Side-chain choices in a minibinder against a bacterial peptidoglycan-binding protein

The target was a bacterial peptidoglycan-binding protein, or possibly one domain of it: MEPGHMPAPNPHTALGASVGNEQTNAHADILWVKQALRDLGRYNPQRETLPFIDRMLLEAVRAYQRDRGLRVDGLLRPGGPTEACLRVECARVPRRPLP

The starting binder was an 80-residue minibinder: QSEEERLEDIKQRILSLKLMEMEKKLGPGAAIVEFDFEDGTFFVDIKVPKEVVKEAERLKNEIETKLPFLNAKIVIIEKQ

Here is the predicted structure of the unmutated complex.
């Protein structure tokens, strides 16, 4: 952290585009969402992680939204409520590496 | 990790590289909307604009015929 500055967000902490069924699903955004849900113990793939949306990920997003009282649409918009909620919670837990 | 699991991981890596090449060739309107593995088969759904449906079908058939060992079922879906 640089002296005299507030901690800057990681340049990859905000989605570049929407994630979800039929959304842009940019590769970096997919990996970010997978890692965030992994950190919370909600996305536990047994195989090497790819930068593609998959059914397990969508189910995890919807379950997360349900548990947090968010709109259960399987969708994360950049800066939207699901992304923001994930960022806050993930800041409080250790990272769990994706396989 | 069993040798079977390692082989499947290698197949997944090869398939993912081919899918990335396909996305690049088809342009930014193409998107992988499902990628799953079940019972030895990789299932991939790709949504594409109408303008590139024929090219997407050609590329999918090329993967399936040249790389049958991947055991991939790729479905091209036209965007509405």
């Amino acid at each position: 952290m640089e002296p005299g500055h507030m901690p800057a967000p990681n340049p990859h902490t905000a989605l570049g585009a929407s994630v979800g069924n039929e959304q842009t699903n940019a590769h970096a955004d997919i990996l970010w969402v997978k890692q965030a849900l992994r950190d919370l113990g909600r996305y536990n793939p047994q195989r090497e992680t790819l930068p593609f949306i998959d059914r397990m990920l969508l189910e995890a997003v919807r379950a997360y939204q349900r548990d947090r009282g968010l709109r259960v649409d399987g969708l994360l918009r950049p800066g939207g409520p699901t992304e923001a909620c994930l960022r806050v919670e993930c800041a409080r837990v250790p990272r769990r590496p994706l396989p | 990790q069993s040798e079977e699991e390692r082989l499947e991981d290698i197949k997944q890596r090869i398939l993912s590289l081919k899918l990335m090449e396909m996305e690049k060739k088809l342009g930014p309107g193409a998107a992988i909307v499902e990628f799953d593995f079940e019972d030895g088969t990789f299932f991939v759904d790709i949504k594409v604009p109408k303008e590139v449906v024929k090219e997407a079908e050609r590329l999918k058939n090329e993967i399936e015929t040249k790389l049958p060992f991947l055991n991939a079922k790729i479905v091209i879906i036209e965007k509405q």

The site consisted mostly of target loops. One ran from Arg47 and Glu48 through the hydrophobic Leu50, Pro51, Phe52 and Ile53 to Asp54, with Arg55 following in a helix. Another held Gly20, Asn21, Glu22 and Asn25, near the helical His27. The binder met this surface with its first helix, its first strand and Lys47 of its second strand. All structures described here, and all gains and losses in binding, were computed rather than measured.

Trial 1 made V33E in the binder's first strand, where Val33 only grazed target Glu22 and Ile53. The variant was predicted to bind better and became the current lead. Glu33 lay against target Asn21 and hydrogen-bonded to Asn25 and the backbone of Glu22. Reaching these polar groups probably outweighed the cost of approaching Glu22's negative charge.

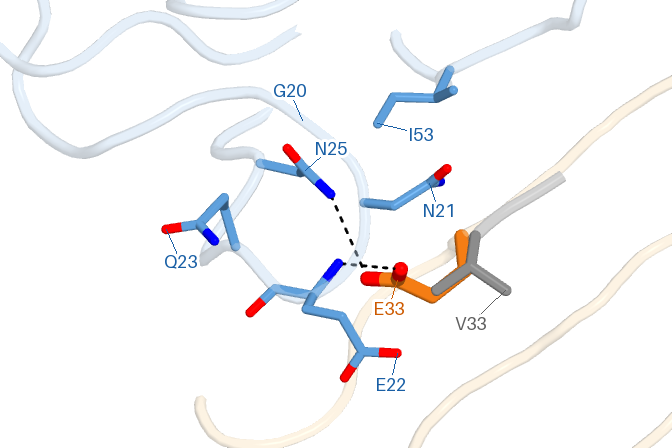
V33E near target Asn21, Glu22 and Asn25, with the old side chain gray, the new one orange and target residues blue. Each close-up shows one of several predicted models, with close polar atoms joined by dashes; the text follows the consensus of the predictions, so the two can differ.

Trial 2 combined E8L in the first helix with I32V in the first strand. Glu8 had made a salt bridge and a backbone hydrogen bond to target Arg47, while Ile32 rested on target Phe52. The calculation favored the pair, and both were carried forward. Leu8 now packed against the arginine, and Val32 kept the phenylalanine contact. Arginine's hydrocarbon stem can suit a nonpolar neighbor, but neither mutation could be credited separately.

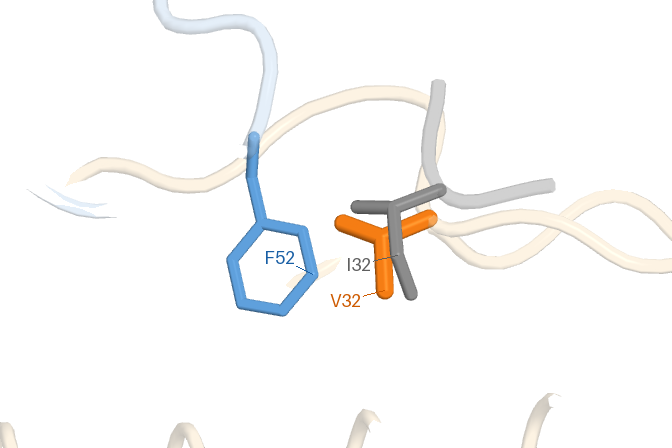
I32V beside target Phe52.

Trial 3 introduced D36G in the first strand. Asp36 had touched target Asp54 and held Arg55 through packing, a salt bridge and a hydrogen bond to its backbone. This variant was predicted to bind far worse. Glycine made no lasting contact, and the backbone hydrogen bond between binder Phe35 and target Ile53 disappeared. Binder Glu34 drew closer to Arg55, but apparently could not compensate for a lost anchor and a more flexible strand.

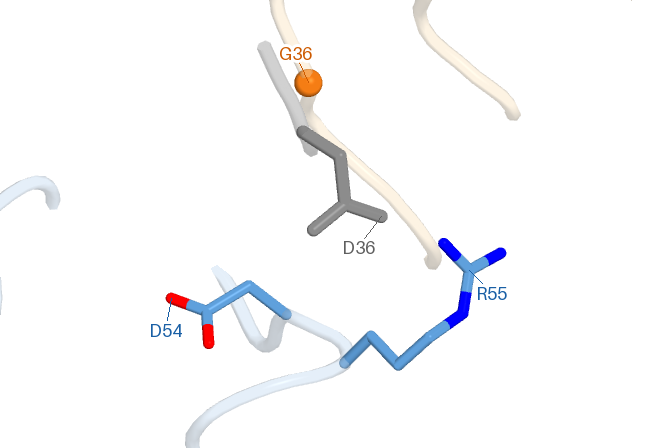
D36G with target Asp54 and Arg55.

Trial 4 tested Q12K in the first helix, where Gln12 packed against target Leu50 and hydrogen-bonded to Arg47 and the Glu48 backbone. The calculation strongly disfavored it. No reliable complex emerged, though lysine's positive charge would plausibly be unwelcome beside the arginine.

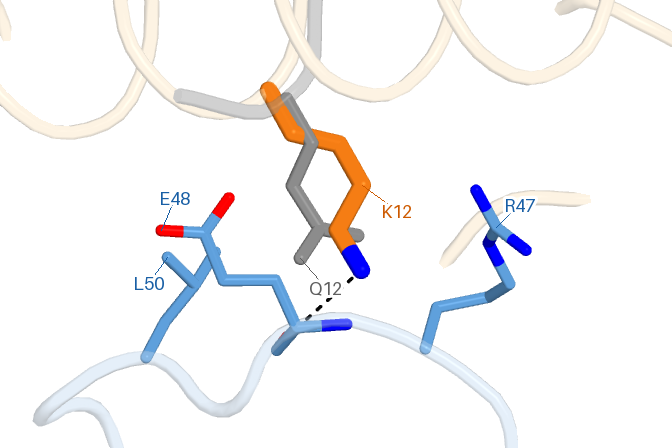
Q12K with target Arg47, Glu48 and Leu50.

Trial 5 made F37E in the first strand, replacing a ring that lay against target Arg47. Predicted to bind far better, this design became the current lead. Glu37 formed a salt bridge with Arg47, which also gained a salt bridge from binder Glu5 and packing from binder Gln12. A complementary charge seemed to suit this spot better than an aromatic surface.

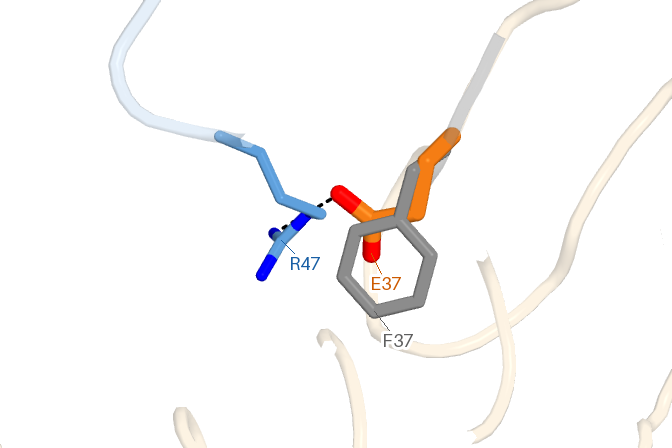
F37E beside target Arg47.

Trial 6 tried E33Q. In the current lead, Glu33 hydrogen-bonded to target Asn21 and the Glu22 backbone. The mutation was heavily disfavored by the calculation. Gln33 merely brushed the loop, and binder Glu5 lost its salt bridge to target Arg47. Since glutamine has similar reach, the carboxylate itself probably mattered as the stronger hydrogen-bond acceptor.

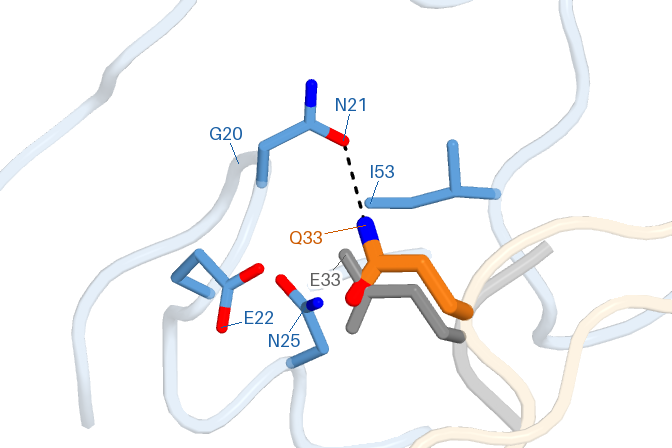
E33Q with target Asn21, Glu22 and Asn25.

Trial 7 paired E23R in the first helix with K47Y in the second strand. Binder Glu23 had hydrogen-bonded to target His27, and binder Lys47 had packed and formed a salt bridge with target Glu22. The pair was predicted to bind far worse. The binder could not be placed with confidence, so the cost of each change remained unknown.

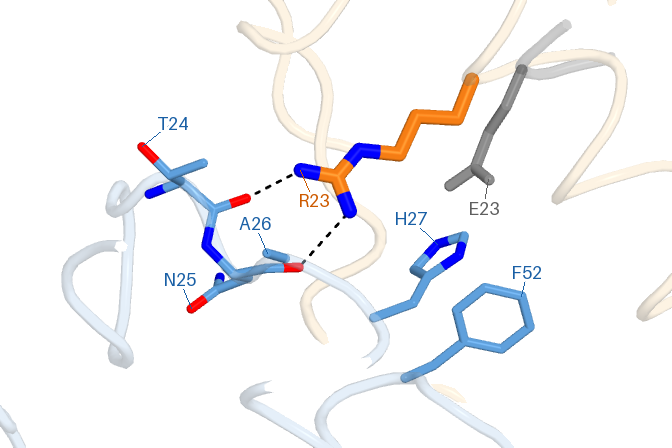
E23R near target Asn25, His27 and Phe52.

Trial 8 made E33S, replacing the glutamate that bonded to target Asn21 and Glu22. The calculation strongly disfavored it. Ser33 had only a glancing contact with target Ile53, while target Arg47 lost its bridge to binder Glu5 and gained packing from binder Asp9. Short and neutral, serine was probably unable to hold the loop.

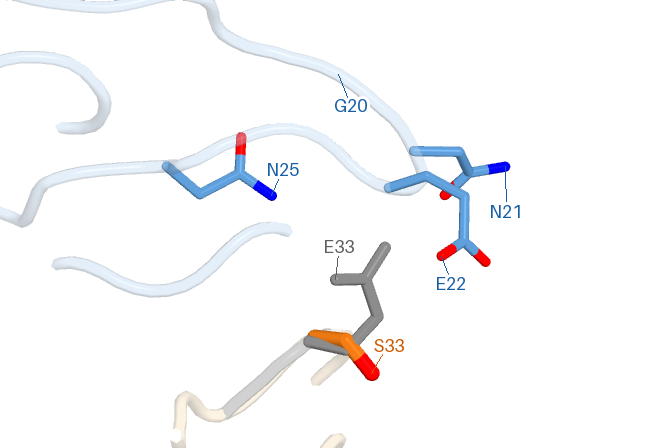
E33S with target Gly20, Asn21, Glu22 and Asn25.

Trial 9 examined F35Y in the first strand. Phe35 packed against target Leu50 and Phe52 and shared a backbone hydrogen bond with Ile53. The variant was predicted to bind much worse. Tyr35 kept all these contacts, so they did not explain the result. The added hydroxyl may have disturbed the wider fit, since binder Glu5 and Gln12 lost contacts with target Arg47, as did binder Asp36 with target Asp54.

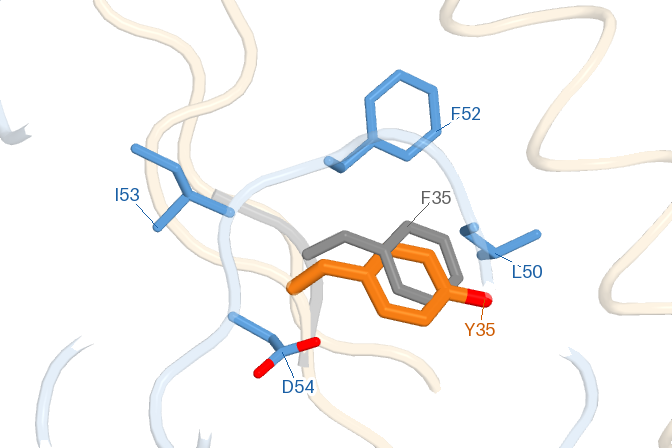
F35Y with target Leu50, Phe52, Ile53 and Asp54.

Trial 10 combined E33T and F35H, changing the binder's contacts with target Asn21 and Glu22 and with Leu50, Phe52 and Ile53. The combination was strongly disfavored by the calculation and gave no dependable bound structure. Losing the carboxylate, making the ring more polar, or both could have been responsible.

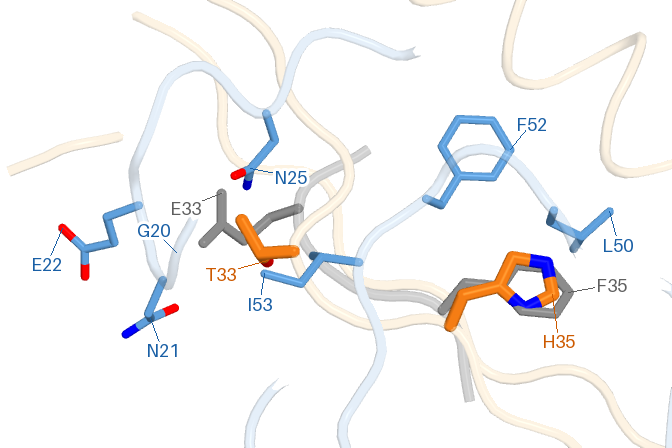
E33T and F35H with target Asn21, Glu22, Leu50 and Phe52.

Trial 11 joined Q12Y to V32S. Gln12 had touched target Arg47, Leu50 and the Glu48 backbone, and Val32 had touched target Phe52. The design was predicted to bind far worse. The binder shifted, placing Tyr12 against target Asp54 and Arg55 and leaving Ser32 without a steady partner. Binder Glu5, Leu8 and Asp9 all lost their contacts with target Arg47, suggesting that the original placement no longer suited the altered surface.

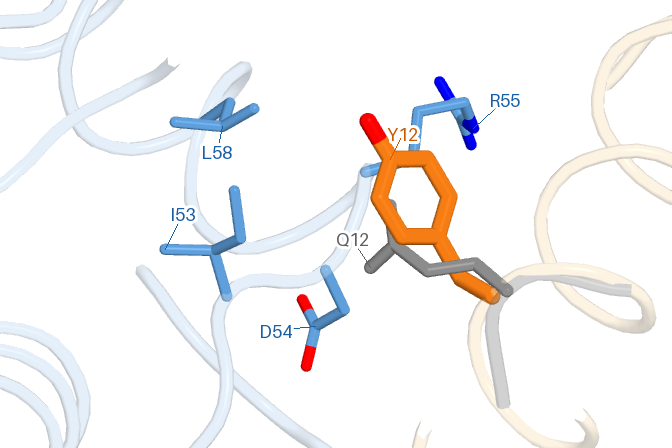
Q12Y with target Ile53, Asp54, Arg55 and Leu58, the old binder overlaid on the new pose.

Trial 12 made L8Y, where the leucine rested against target Arg47. The calculation disfavored this by a wide margin. Tyr8 still packed there, but the arginine lost its salt bridges to binder Glu5 and Glu37 and its packing with Gln12. The larger ring probably crowded this cluster, and new contacts with target Asn25 and His27 did not make up for it.

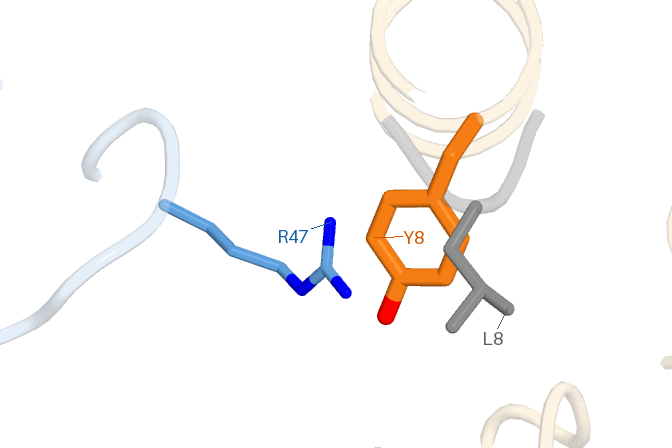
L8Y beside target Arg47.

Trial 13 combined Q12L and E33D, replacing the side chains that hydrogen-bonded to the target's Glu48 backbone and to its Asn21 and Glu22. This variant was predicted to bind far worse. Asp33 still bonded to both loop partners, whereas Leu12 retained only packing against target Arg47, which lost its bridges to binder Glu5 and Asp9. That pattern cast suspicion on Q12L, although neither mutation was tested alone.

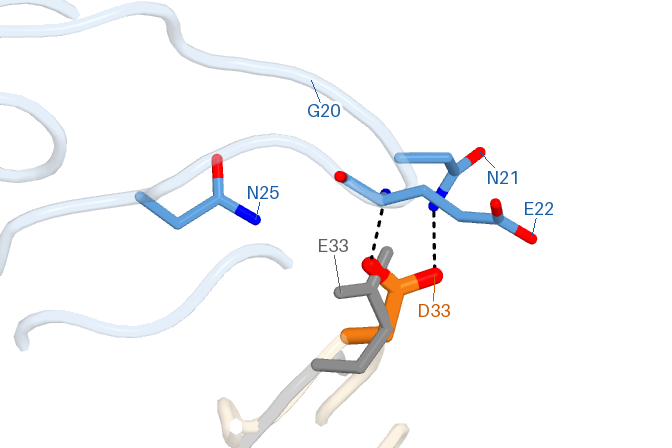
E33D with target Gly20, Asn21, Glu22 and Asn25.

Trial 14 paired E33K with D36G, changing the acids that engaged target Asn21 and Glu22 and target Asp54 and Arg55. The calculation heavily disfavored the pair, and no bound arrangement was trustworthy. Because D36G alone had already been very costly, the effect of the charge reversal could not be separated.

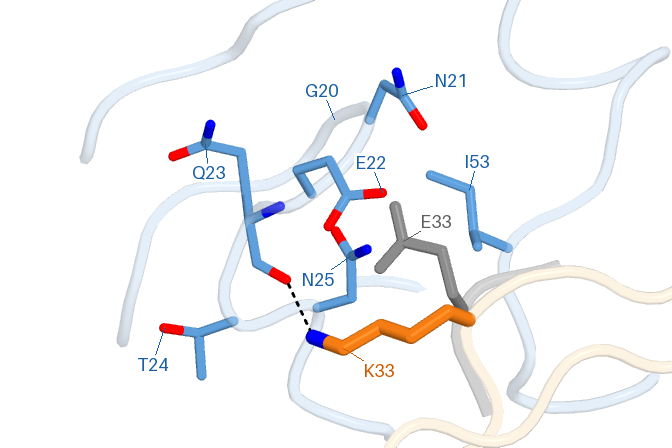
E33K near target Asn21, Glu22 and Asn25.

Trial 15 tested F35P, at the residue that lay against target Leu50 and Phe52 and paired with the Ile53 backbone. The binder was predicted to bind much worse, and its position on the target was unresolved. Proline lacks both an aromatic ring and a backbone NH, so it likely compromised packing and backbone pairing together.

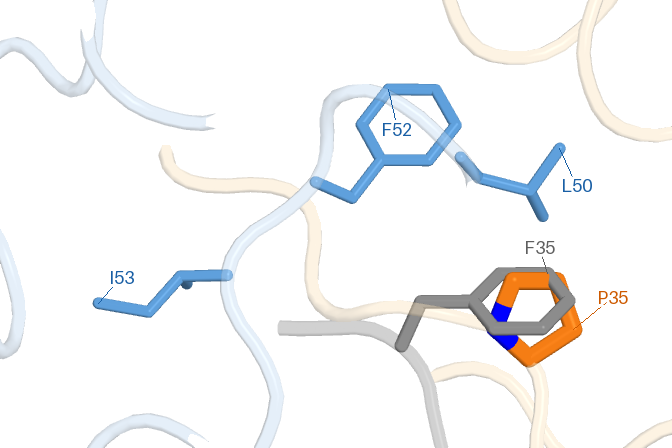
F35P with target Leu50, Phe52 and Ile53.

Trial 16 made F35L and K47F, altering that same phenylalanine and the binder lysine bridged to target Glu22. The pair was strongly disfavored by the calculation. Leu35 kept target Phe52 but lost Leu50 and the Ile53 hydrogen bond, while binder Phe47 touched Glu22 without pairing with its charge. Contacts around target Arg47 also thinned, and either mutation could have contributed.

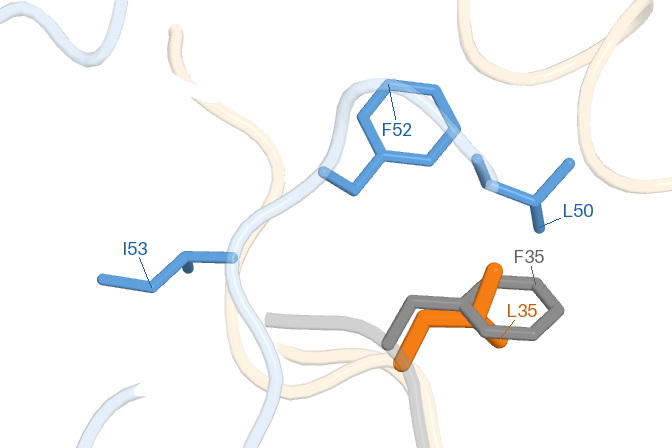
F35L with target Leu50, Phe52 and Ile53.

Trial 17 combined L8I and E33Q, where Leu8 packed against target Arg47 and Glu33 bonded to target Asn21 and Glu22. The design was predicted to bind worse. Ile8 preserved the packing, while Gln33 again only skimmed the loop. Given the larger predicted loss with E33Q alone, the missing carboxylate was the likely cause.

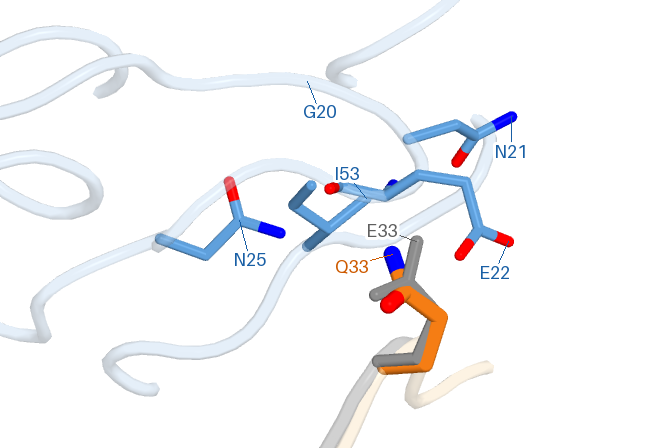
E33Q with target Asn21, Glu22, Asn25 and Ile53.

The best design overall was the lead from trial 5, carrying E8L, I32V, V33E and F37E. It had a confidently modelled interface and was predicted to bind far better than the start: QSEEERLLDIKQRILSLKLMEMEKKLGPGAAVEEFDEEDGTFFVDIKVPKEVVKEAERLKNEIETKLPFLNAKIVIIEKQ

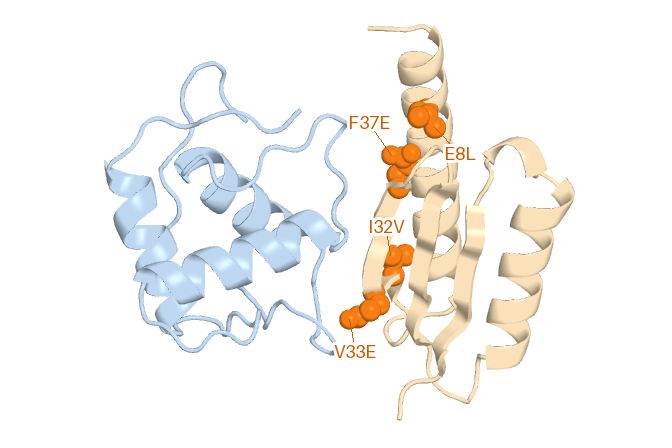
The final complex, with the target pale blue, the binder pale orange and side chains that differ from the start as orange spheres.

The predictions favored a binder that surrounded target Arg47 with acids at positions 5, 9 and 37, a modest aliphatic side chain at 8, and a glutamine at 12 that also reached the target's Glu48 backbone. On the target's hydrophobic patch around Leu50 and Phe52, they favored phenylalanine at 35, with its backbone paired to target Ile53 and with nonpolar support from binder positions 19, 20 and 32. They also favored glutamate at 33 for the target's Asn21 loop and aspartate at 36 for target Arg55. Binder Glu23 and Lys47 made polar contacts whose separate value was untested. The changes to avoid, by these calculations, were a neutral residue at 33, glycine at 36, lysine at 12, a bulky ring at 8 and even a tyrosine in place of Phe35.